# Antibody variants against a halobacterial sulfur carrier

A phenylalanine on a β-strand, with a tyrosine and two methionines nearby, marked the binding site on the target, the molybdopterin synthase sulfur carrier subunit from Halobacteria. The binder was an antibody Fv, and numbering is sequential along each chain shown. All structures and binding effects described here were computed, not measured.

Target: MDVTVYGPLRAATEAKTVEVTVDGDTVGAVITAFVDAYPRAESQLVDEGGDLRPSVRVMVDGDSADRDERVPPDATIELFPAMRGG

Starting design: VH: EVQLLESGGGLVQPGGSLRLSCAASGFTSSKGVMSWVRQAPGKGLEWVSSIHIKTGYTYYADSVKGRFTISRDNSKNTLYLQMNSLRAEDTAVYYCARKVFIDGDDPYLTFVWGQGTTVTVSS VL: QAVLTQPASLSASPGASASLTCTLRSGINVGKYFIYWYQQKPGSPPQYLLRYLSDEYKQQGSGVPSRFSGSKDASANAGILLISGLQSEDEADYYCMIVHKKALVFGGGTKLTVL

Here is the predicted structure of the unmutated complex.
């Protein structure tokens, strides 16, 4: 599954788009697989309890998506990490 | 450079059929979504249909469900729209669109549009 | 009920600013969506101007002048296209768009007149 990353996530991946092997078919499964592959991204995407930070945005084929939403096998995923207040 | 070129528009009577094509070039990815968007004369933009290129999953606007079929041929990088049971309100310019990666100083994903092909449904 | 609502027309003088609004239907949170903006001149396809999620995540189209900018008004649940220093060539139709429930959802468009 291709995941395009923005902001400080690009430092964690050292790439703009990465391929991630996902076990599952939800946004939550994608985030879990991504953080497993790129542990330095964890704090930018999830809190200490493992929940997706409220200001993180996940786009599935350009549509806003929540953690429990299903992800088509050939979807394009965009991850926009939390930014510290402006 | 990604380019999209629509063809197959023309004049057709109500109840008739027409097949539109959209040739894509400048990329070889088998992933992503392609869409048809139309614009009736003097009117706004209206989404018609989308397809996932790899899996072939499809979505349709309510106004065209049961009459239009979106498809693709990945070996030709071509998107199709089969339009059946055409009505006067289907008269429009039909654009194809694809979400593509735009490289540059701040790379991002956005939609690229073709030039459109005109469909006229009239007696 | 329309998903995106735009005023049908807007007029402004050369050199002034125009603020074009795109209001999302109640129940759809503007803060969660990229708002895409397109310009269309007669006889031409729509042309991408920019997309805006936040001040941190926004992208201007290649060759689009910096006098075009995006923003949001959270209290109005609206995206905003600001065009400053209006020029006669800015007279056009402007569409906002979001991707929602697998569809490309457009506003009805705003005809901007520069006079």
């Amino acid at each position: 599954m291709d995941v395009t990353v923005y902001g400080p996530l690009r430092a964690a991946t050292e790439a703009k788009t990465v391929e991630v092997t996902v076990d599952g078919d939800t946004v939550g499964a994608v985030i879990t697989a991504f953080v497993d592959a790129y542990p330095r991204a964890e704090s930018q995407l999830v809190d200490e309890g493992g929940d997706l930070r409220p200001s993180v945005r996940v786009m599935v084929d350009g549509d806003s998506a929540d953690r429990d939403e299903r992800v088509p096998p050939d979807a394009t995923i965009e991850l926009f990490p939390a930014m510290r207040g402006g | 450079e990604v380019q999209l070129l629509e063809s197959g528009g023309g004049l057709v009577q109500p109840g008739g059929s027409l097949r539109l094509s959209c040739a894509a070039s400048g990329f070889t990815s088998s992933k992503g979504v392609m869409s048809w968007v139309r614009q009736a004369p003097g009117k706004g933009l209206e989404w018609v249909s989308s397809i996932h290129i790899k899996t072939g999953y499809t979505y349709y606007a309510d106004s065209v469900k049961g009459r239009f079929t979106i498809s693709r041929d990945n070996s030709k990088n071509t998107l199709y729209l089969q339009m059946n049971s055409l009505r006067a309100e289907d008269t429009a310019v039909y654009y194809c669109a694809r979400k593509v990666f735009i490289d540059g100083d701040d790379p991002y994903l956005t939609f690229v549009w073709g030039q459109g092909t005109t469909v006229t449904v009239s007696s | 009920q329309a998903v995106l609502t735009q005023p049908a027309s807007l007029s402004a003088s050369p050199g002034a600013s125009a603020s074009l609004t795109c209001t999302l239907r109640s129940g759809i949170n503007v803060g969660k969506y990229f708002i895409y903006w397109y310009q269309q001149k007669p006889g031409s396809p729509p042309q991408y101007l920019l997309r805006y999620l936040s001040d941190e995540y926004k992208q201007q189209g290649s060759g689009v002048p910096s006098r075009f900018s995006g923003s949001k008004d959270a209290s109005a649940n609206a995206g905003i296209l600001l065009i400053s220093g209006l020029q006669s060539e800015d007279e056009a139709d402007y569409y906002c768009m979001i991707v929602h429930k697998k569809a490309l959802v457009f506003g009805g468009g705003t005809k901007l007149t520069v006079l």

Initially, the light chain covered that phenylalanine, target Phe80, while heavy-chain CDR-H2 met target Asp74. Both chains touched the target loop from Asp61 to Ser64. Each candidate was made from the current lead, at first the starting design, and compared with it.

## Light-chain Val99Tyr

Light-chain Val99, in CDR-L3, rested against target Gly62 and Asp63. When Val99Tyr was made, predicted binding went down, and valine stayed. Tyrosine touched the same residues, while new polar contacts appeared elsewhere and heavy-chain Val33 lost target Asp61. The larger ring may have shifted the fit unfavorably.

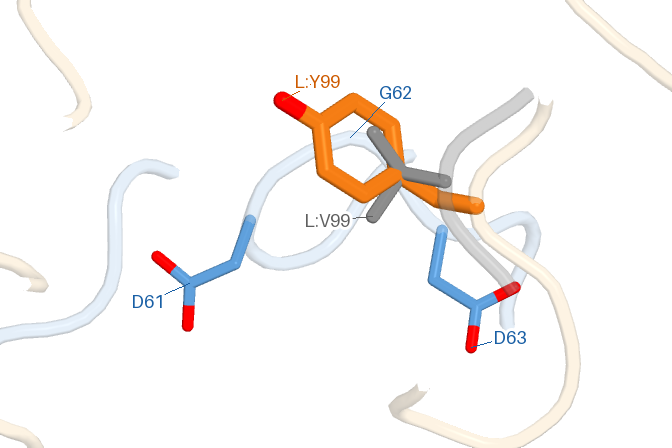
Light-chain Val99Tyr beside target Asp61, Gly62 and Asp63, with the old side chain gray, the new one orange and target residues blue. In every panel, a dashed line is a polar contact in that particular model; the text follows the consensus of the predictions, so the two can differ.

## Light-chain Leu53Ile

Light-chain Leu53, in CDR-L2, lay against target Arg57, Met59 and Phe80. Put simply, Leu53Ile was predicted to make the binder stick less tightly, and it was dropped. Isoleucine reached only Arg57, suggesting that branching nearer the backbone kept it from the two hydrophobic side chains.

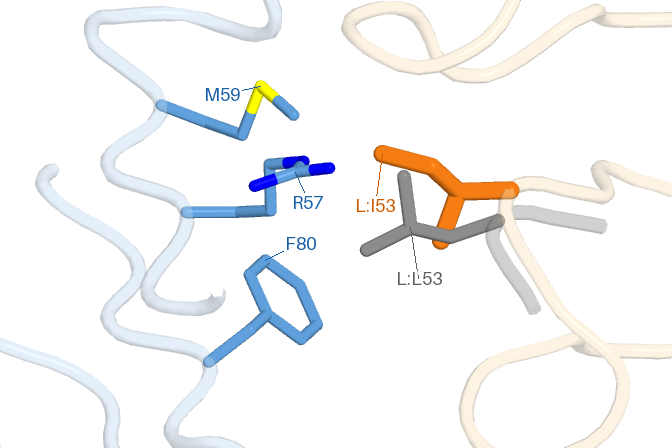
Light-chain Leu53Ile with target Arg57, Met59 and Phe80.

## Heavy-chain Asp106Gln + light-chain Leu53Phe

Heavy-chain Asp106, in CDR-H3, grazed target Arg10, while light-chain Leu53 contacted target Arg57, Met59 and Phe80. The candidate was classed as strongly affinity-lowering in the prediction and was set aside. It could not be placed reliably on the target. An oversized ring or the lost negative charge could have contributed, but their effects were not separated.

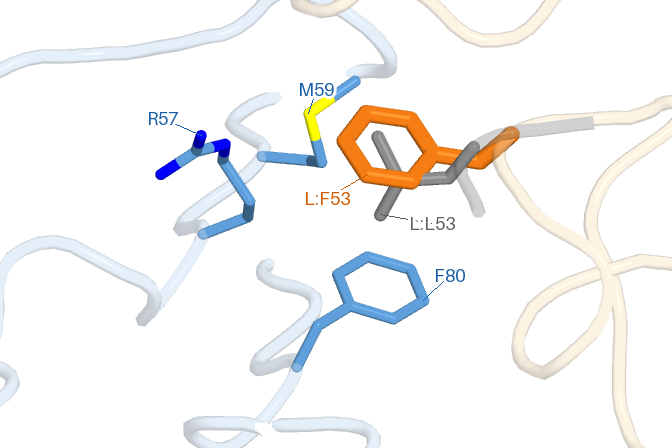
Light-chain Leu53Phe with target Arg57, Met59 and Phe80.

## Light-chain Lys32Asp

Light-chain Lys32, in CDR-L1, hydrogen-bonded through its backbone to target Ser64. Set against the current lead, Lys32Asp was predicted to bind far more weakly and was rejected. Its binding geometry was uncertain, so contacts offered no explanation. Repulsion between the new carboxylate and the acidic target loop was one possibility.

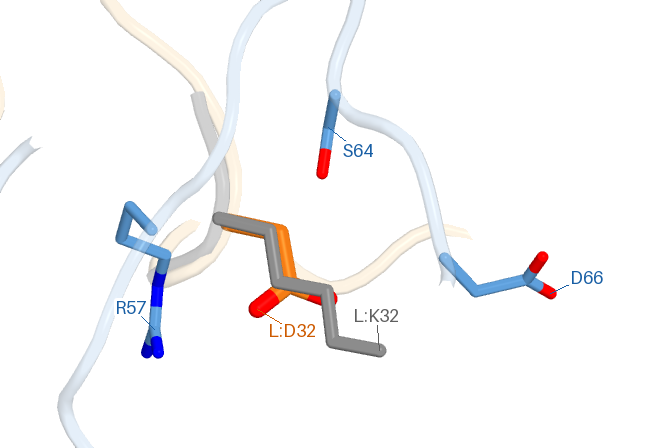
Light-chain Lys32Asp with target Arg57, Ser64 and Asp66.

## Heavy-chain Pro107Gln + light-chain Leu53Val

Heavy-chain Pro107, in CDR-H3, touched target Lys16 and made a backbone hydrogen bond to target Arg10. Light-chain Leu53 covered target Arg57, Met59 and Phe80. Carrying both mutations, the binder formed a much weaker computed interaction than the current lead, and neither was kept. No dependable complex emerged. Removing proline may have loosened the loop, and valine may have lacked leucine's reach, but neither could be blamed alone.

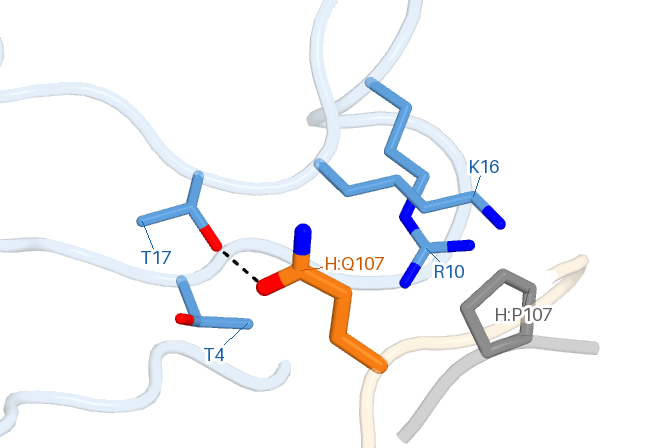
Heavy-chain Pro107Gln with target Thr4, Arg10, Lys16 and Thr17.

## Heavy-chain Gly104Phe

Heavy-chain Gly104, in CDR-H3, only brushed target Lys16. With Gly104Phe, predicted binding stayed about level, so glycine remained. Phenylalanine made similarly marginal contact and apparently found no surface to bury its ring against.

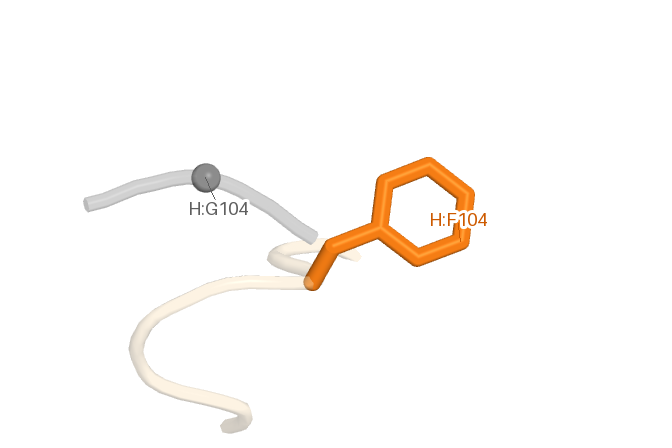
Heavy-chain Gly104Phe, with the old binder superimposed on the new pose and no target residue near enough to draw.

## Heavy-chain Thr55Ser + light-chain Tyr57Phe

Heavy-chain Thr55, in CDR-H2, touched target Pro73 and Asp74, hydrogen-bonding to the latter through both backbone and side chain. Light-chain Tyr57, in CDR-L2, sat among target Tyr6, Phe80, Pro81 and Met83 and hydrogen-bonded to the Pro81 backbone. In short, the pair was predicted to make the binder stick more tightly, and this candidate became the current lead.

Serine kept both hydrogen bonds with less packing, and phenylalanine kept all four ring contacts without the bond to Pro81. Heavy-chain Lys99 gained a hydrogen bond to the target Asp61 backbone. A less polar ring may have suited the hydrophobic patch, although neither mutation was tested alone.

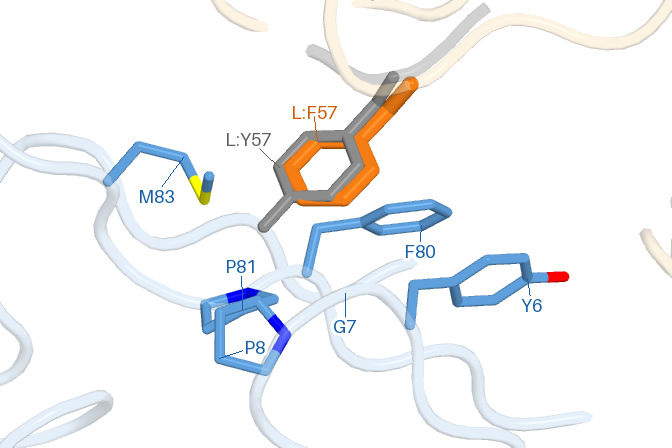
Light-chain Tyr57Phe with target Tyr6, Gly7, Pro8, Phe80, Pro81 and Met83.

## Light-chain Arg51Ser

Light-chain Arg51, a framework residue, made a hydrogen bond to target Tyr6 and a salt bridge with target Glu78. The prediction marked Arg51Ser as affinity-lowering, and arginine was retained. Serine made no persistent contact, probably because it was too short. Heavy-chain Lys99 traded its bond to target Asp61 for a salt bridge with Glu78, which apparently did not compensate.

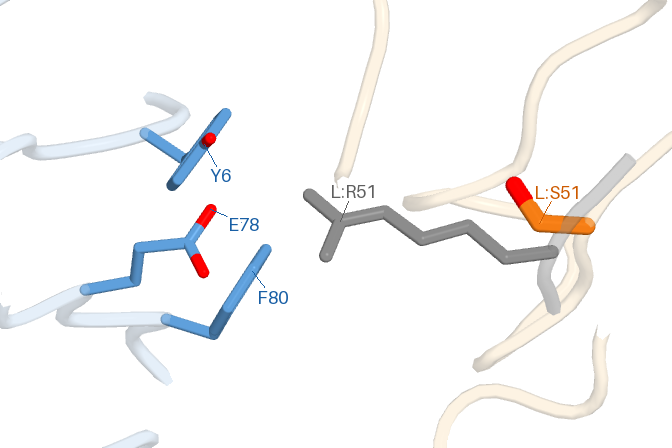
Light-chain Arg51Ser with target Tyr6, Glu78 and Phe80.

## Light-chain His100Ala

Light-chain His100, in CDR-L3, made glancing contact with target Asp63. Side by side, His100Ala and the current lead were expected to bind about equally, so histidine stayed. Alanine also skimmed Asp63, suggesting that the imidazole contributed little. Elsewhere, heavy-chain Tyr57 came against target Pro72.

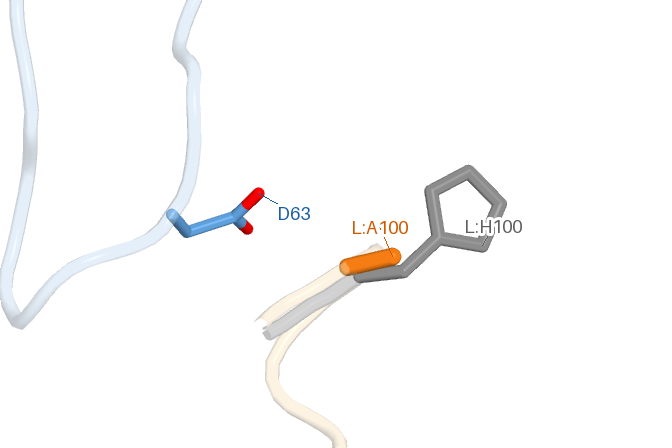
Light-chain His100Ala with target Asp63.

## Heavy-chain Ile53Leu

Heavy-chain Ile53, in CDR-H2, scarcely reached target Asp74. What Ile53Leu did to predicted binding was essentially nothing, and it was not adopted. Heavy-chain Tyr57 again met target Pro72, but leucine remained at the margin, where branching probably mattered little.

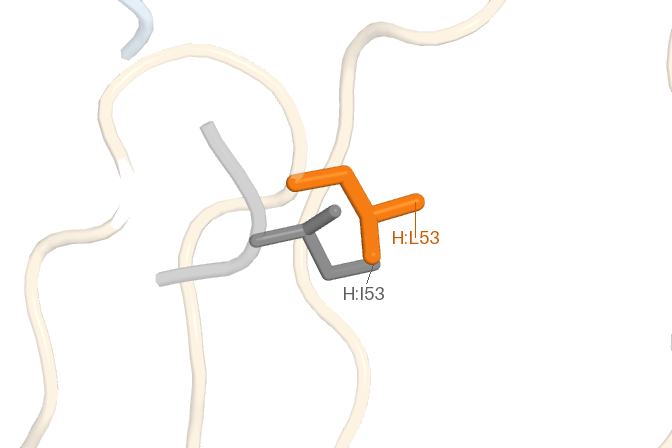
Heavy-chain Ile53Leu, with no target residue near enough to draw.

## Light-chain Lys101Arg

Light-chain Lys101, in CDR-L3, used its backbone to hydrogen-bond to target Asp63. Carrying Lys101Arg, the binder formed a modelled interaction that roughly matched that of the current lead, which stood. Arginine preserved both the bond and the positive charge, a likely reason for the tie.

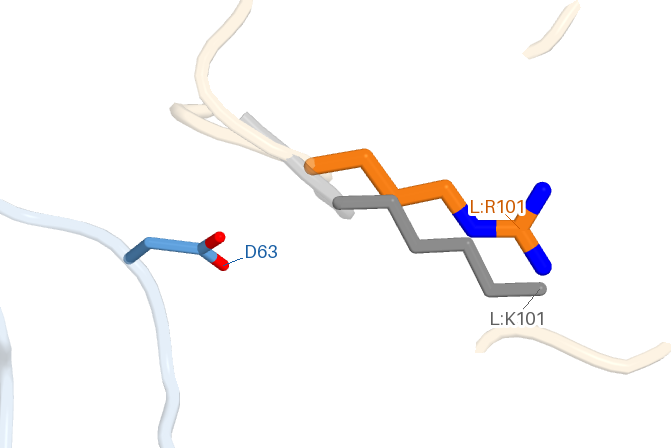
Light-chain Lys101Arg with target Asp63.

## Light-chain Phe57Trp + Val99Ile

Light-chain Phe57 nestled against target Tyr6, Phe80, Pro81 and Met83, and light-chain Val99 against target Gly62 and Asp63. When both mutations were made, predicted binding stayed about the same, and neither was carried forward. Both positions kept their partners, with tryptophan adding target Gly7, and heavy-chain Tyr57 reached target Pro72. However, light-chain Gly31 lost its bond to target Arg57, and light-chain Leu53 lost target Phe80. The gains and losses may have cancelled.

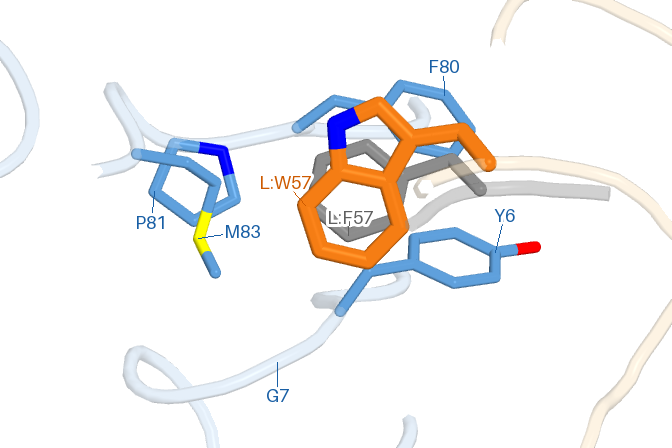
Light-chain Phe57Trp with target Tyr6, Gly7, Phe80, Pro81 and Met83.

## Heavy-chain Phe101Leu

Heavy-chain Phe101, in CDR-H3, lay across target strand residues Thr4, Thr76 and Glu78. Put simply, Phe101Leu made the modelled binder hold on more tightly, and the candidate became the current lead. Leucine touched only Thr4, while heavy-chain Tyr57 gained target Pro72. That gain had also appeared in neutral candidates, so the contacts did not explain the result. A smaller side chain may have crowded this polar surface less.

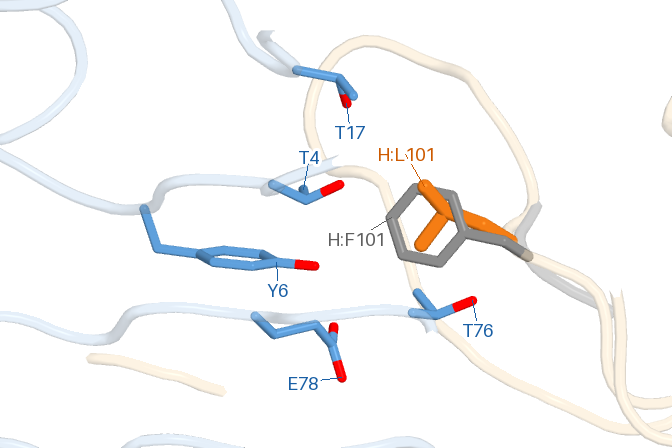
Heavy-chain Phe101Leu with target Thr4, Tyr6, Thr17, Thr76 and Glu78.

## Heavy-chain Asp106Leu

Heavy-chain Asp106 now lightly touched target Tyr6 and Arg10. Asp106Leu was predicted to be affinity-lowering and was discarded. Leucine found no stable partner, heavy-chain Pro107 lost target Lys16, and heavy-chain Leu109 lost target Asp61. Aspartate may have supported the shape of CDR-H3 or been attracted to Arg10, either of which would fit the earlier candidate containing Asp106Gln.

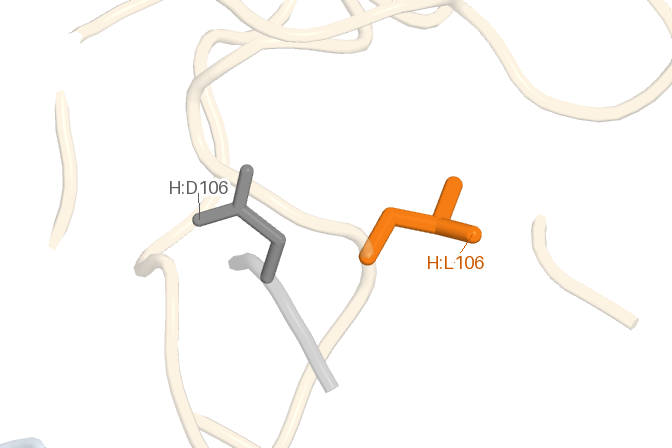
Heavy-chain Asp106Leu, with the old binder superimposed on the new pose and no target residue near enough to draw.

## Heavy-chain Lys99Gln

Heavy-chain Lys99, in CDR-H3, leaned on target Asp61 and hydrogen-bonded to its backbone. Versus the current lead, Lys99Gln was predicted to bind more tightly, and it took over as lead. Glutamine kept the packing without the hydrogen bond, so contacts alone did not account for the gain. A neutral amide may have been less costly to bury than a charge that no longer formed a salt bridge with the target.

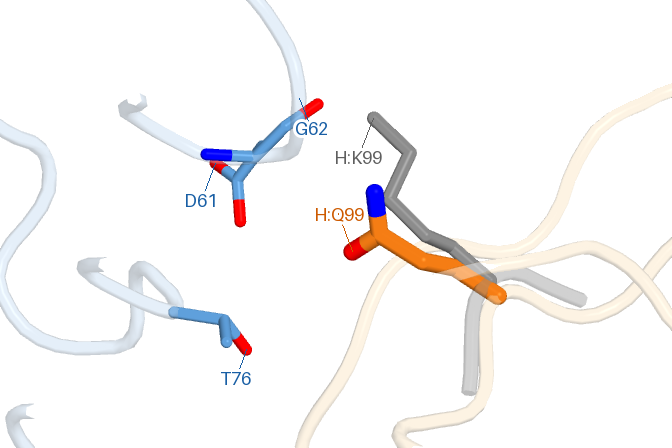
Heavy-chain Lys99Gln with target Asp61, Gly62 and Thr76.

## Light-chain Gly31Asp

Light-chain Gly31, in CDR-L1, formed a backbone hydrogen bond to target Arg57. What Gly31Asp did to computed binding was negligible, and glycine was kept. Aspartate preserved the bond, which presumably needed no particular side chain. Heavy-chain Ser55 lost a contact it had regained with target Pro73.

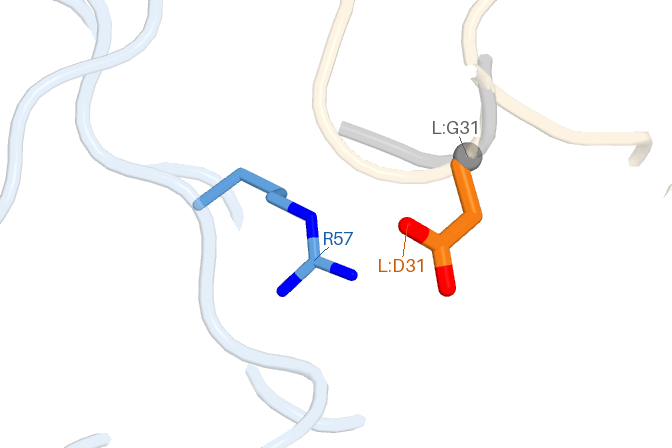
Light-chain Gly31Asp with target Arg57.

## The final design and the site's preferences

The best design combined heavy-chain Thr55Ser + Lys99Gln + Phe101Leu with light-chain Tyr57Phe. It was predicted to bind far better than the start, and its interface was modelled with confidence.

Final design: VH: EVQLLESGGGLVQPGGSLRLSCAASGFTSSKGVMSWVRQAPGKGLEWVSSIHIKSGYTYYADSVKGRFTISRDNSKNTLYLQMNSLRAEDTAVYYCARQVLIDGDDPYLTFVWGQGTTVTVSS VL: QAVLTQPASLSASPGASASLTCTLRSGINVGKYFIYWYQQKPGSPPQYLLRYLSDEFKQQGSGVPSRFSGSKDASANAGILLISGLQSEDEADYYCMIVHKKALVFGGGTKLTVL

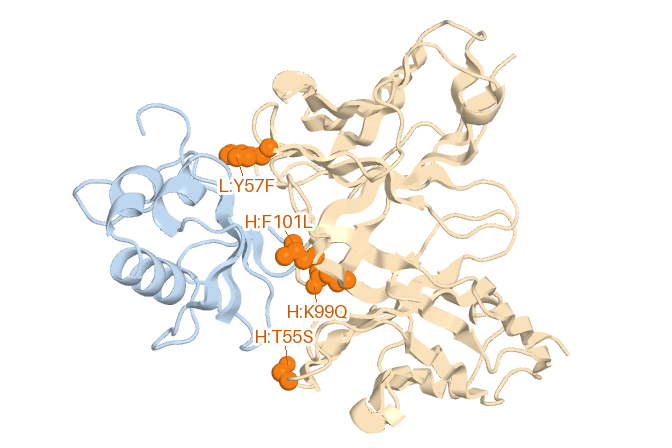
The final complex, with the target pale blue, the binder pale orange and side chains that differ from the start as orange spheres.

The predictions favored hydrophobic cover around target Phe80, supplied by light-chain Phe34, Leu53 and an aromatic ring at light-chain position 57. Beside it, they favored the long, positive light-chain Arg51 for target Tyr6 and Glu78. In the heavy chain, His52 and a small hydroxyl side chain at position 55 engaged target Asp74. Neutral glutamine was preferred to lysine at heavy-chain 99, against target Asp61, and leucine to phenylalanine at heavy-chain 101, against target Thr4.

The predictions argued against β-branching at light-chain 53, serine at light-chain 51, a negative charge at light-chain 32, a bulky ring at light-chain 99 and leucine in place of heavy-chain Asp106. Most other marginal or backbone-only positions tolerated the substitutions tried without benefit, and additional contacts were no guarantee of tighter predicted binding.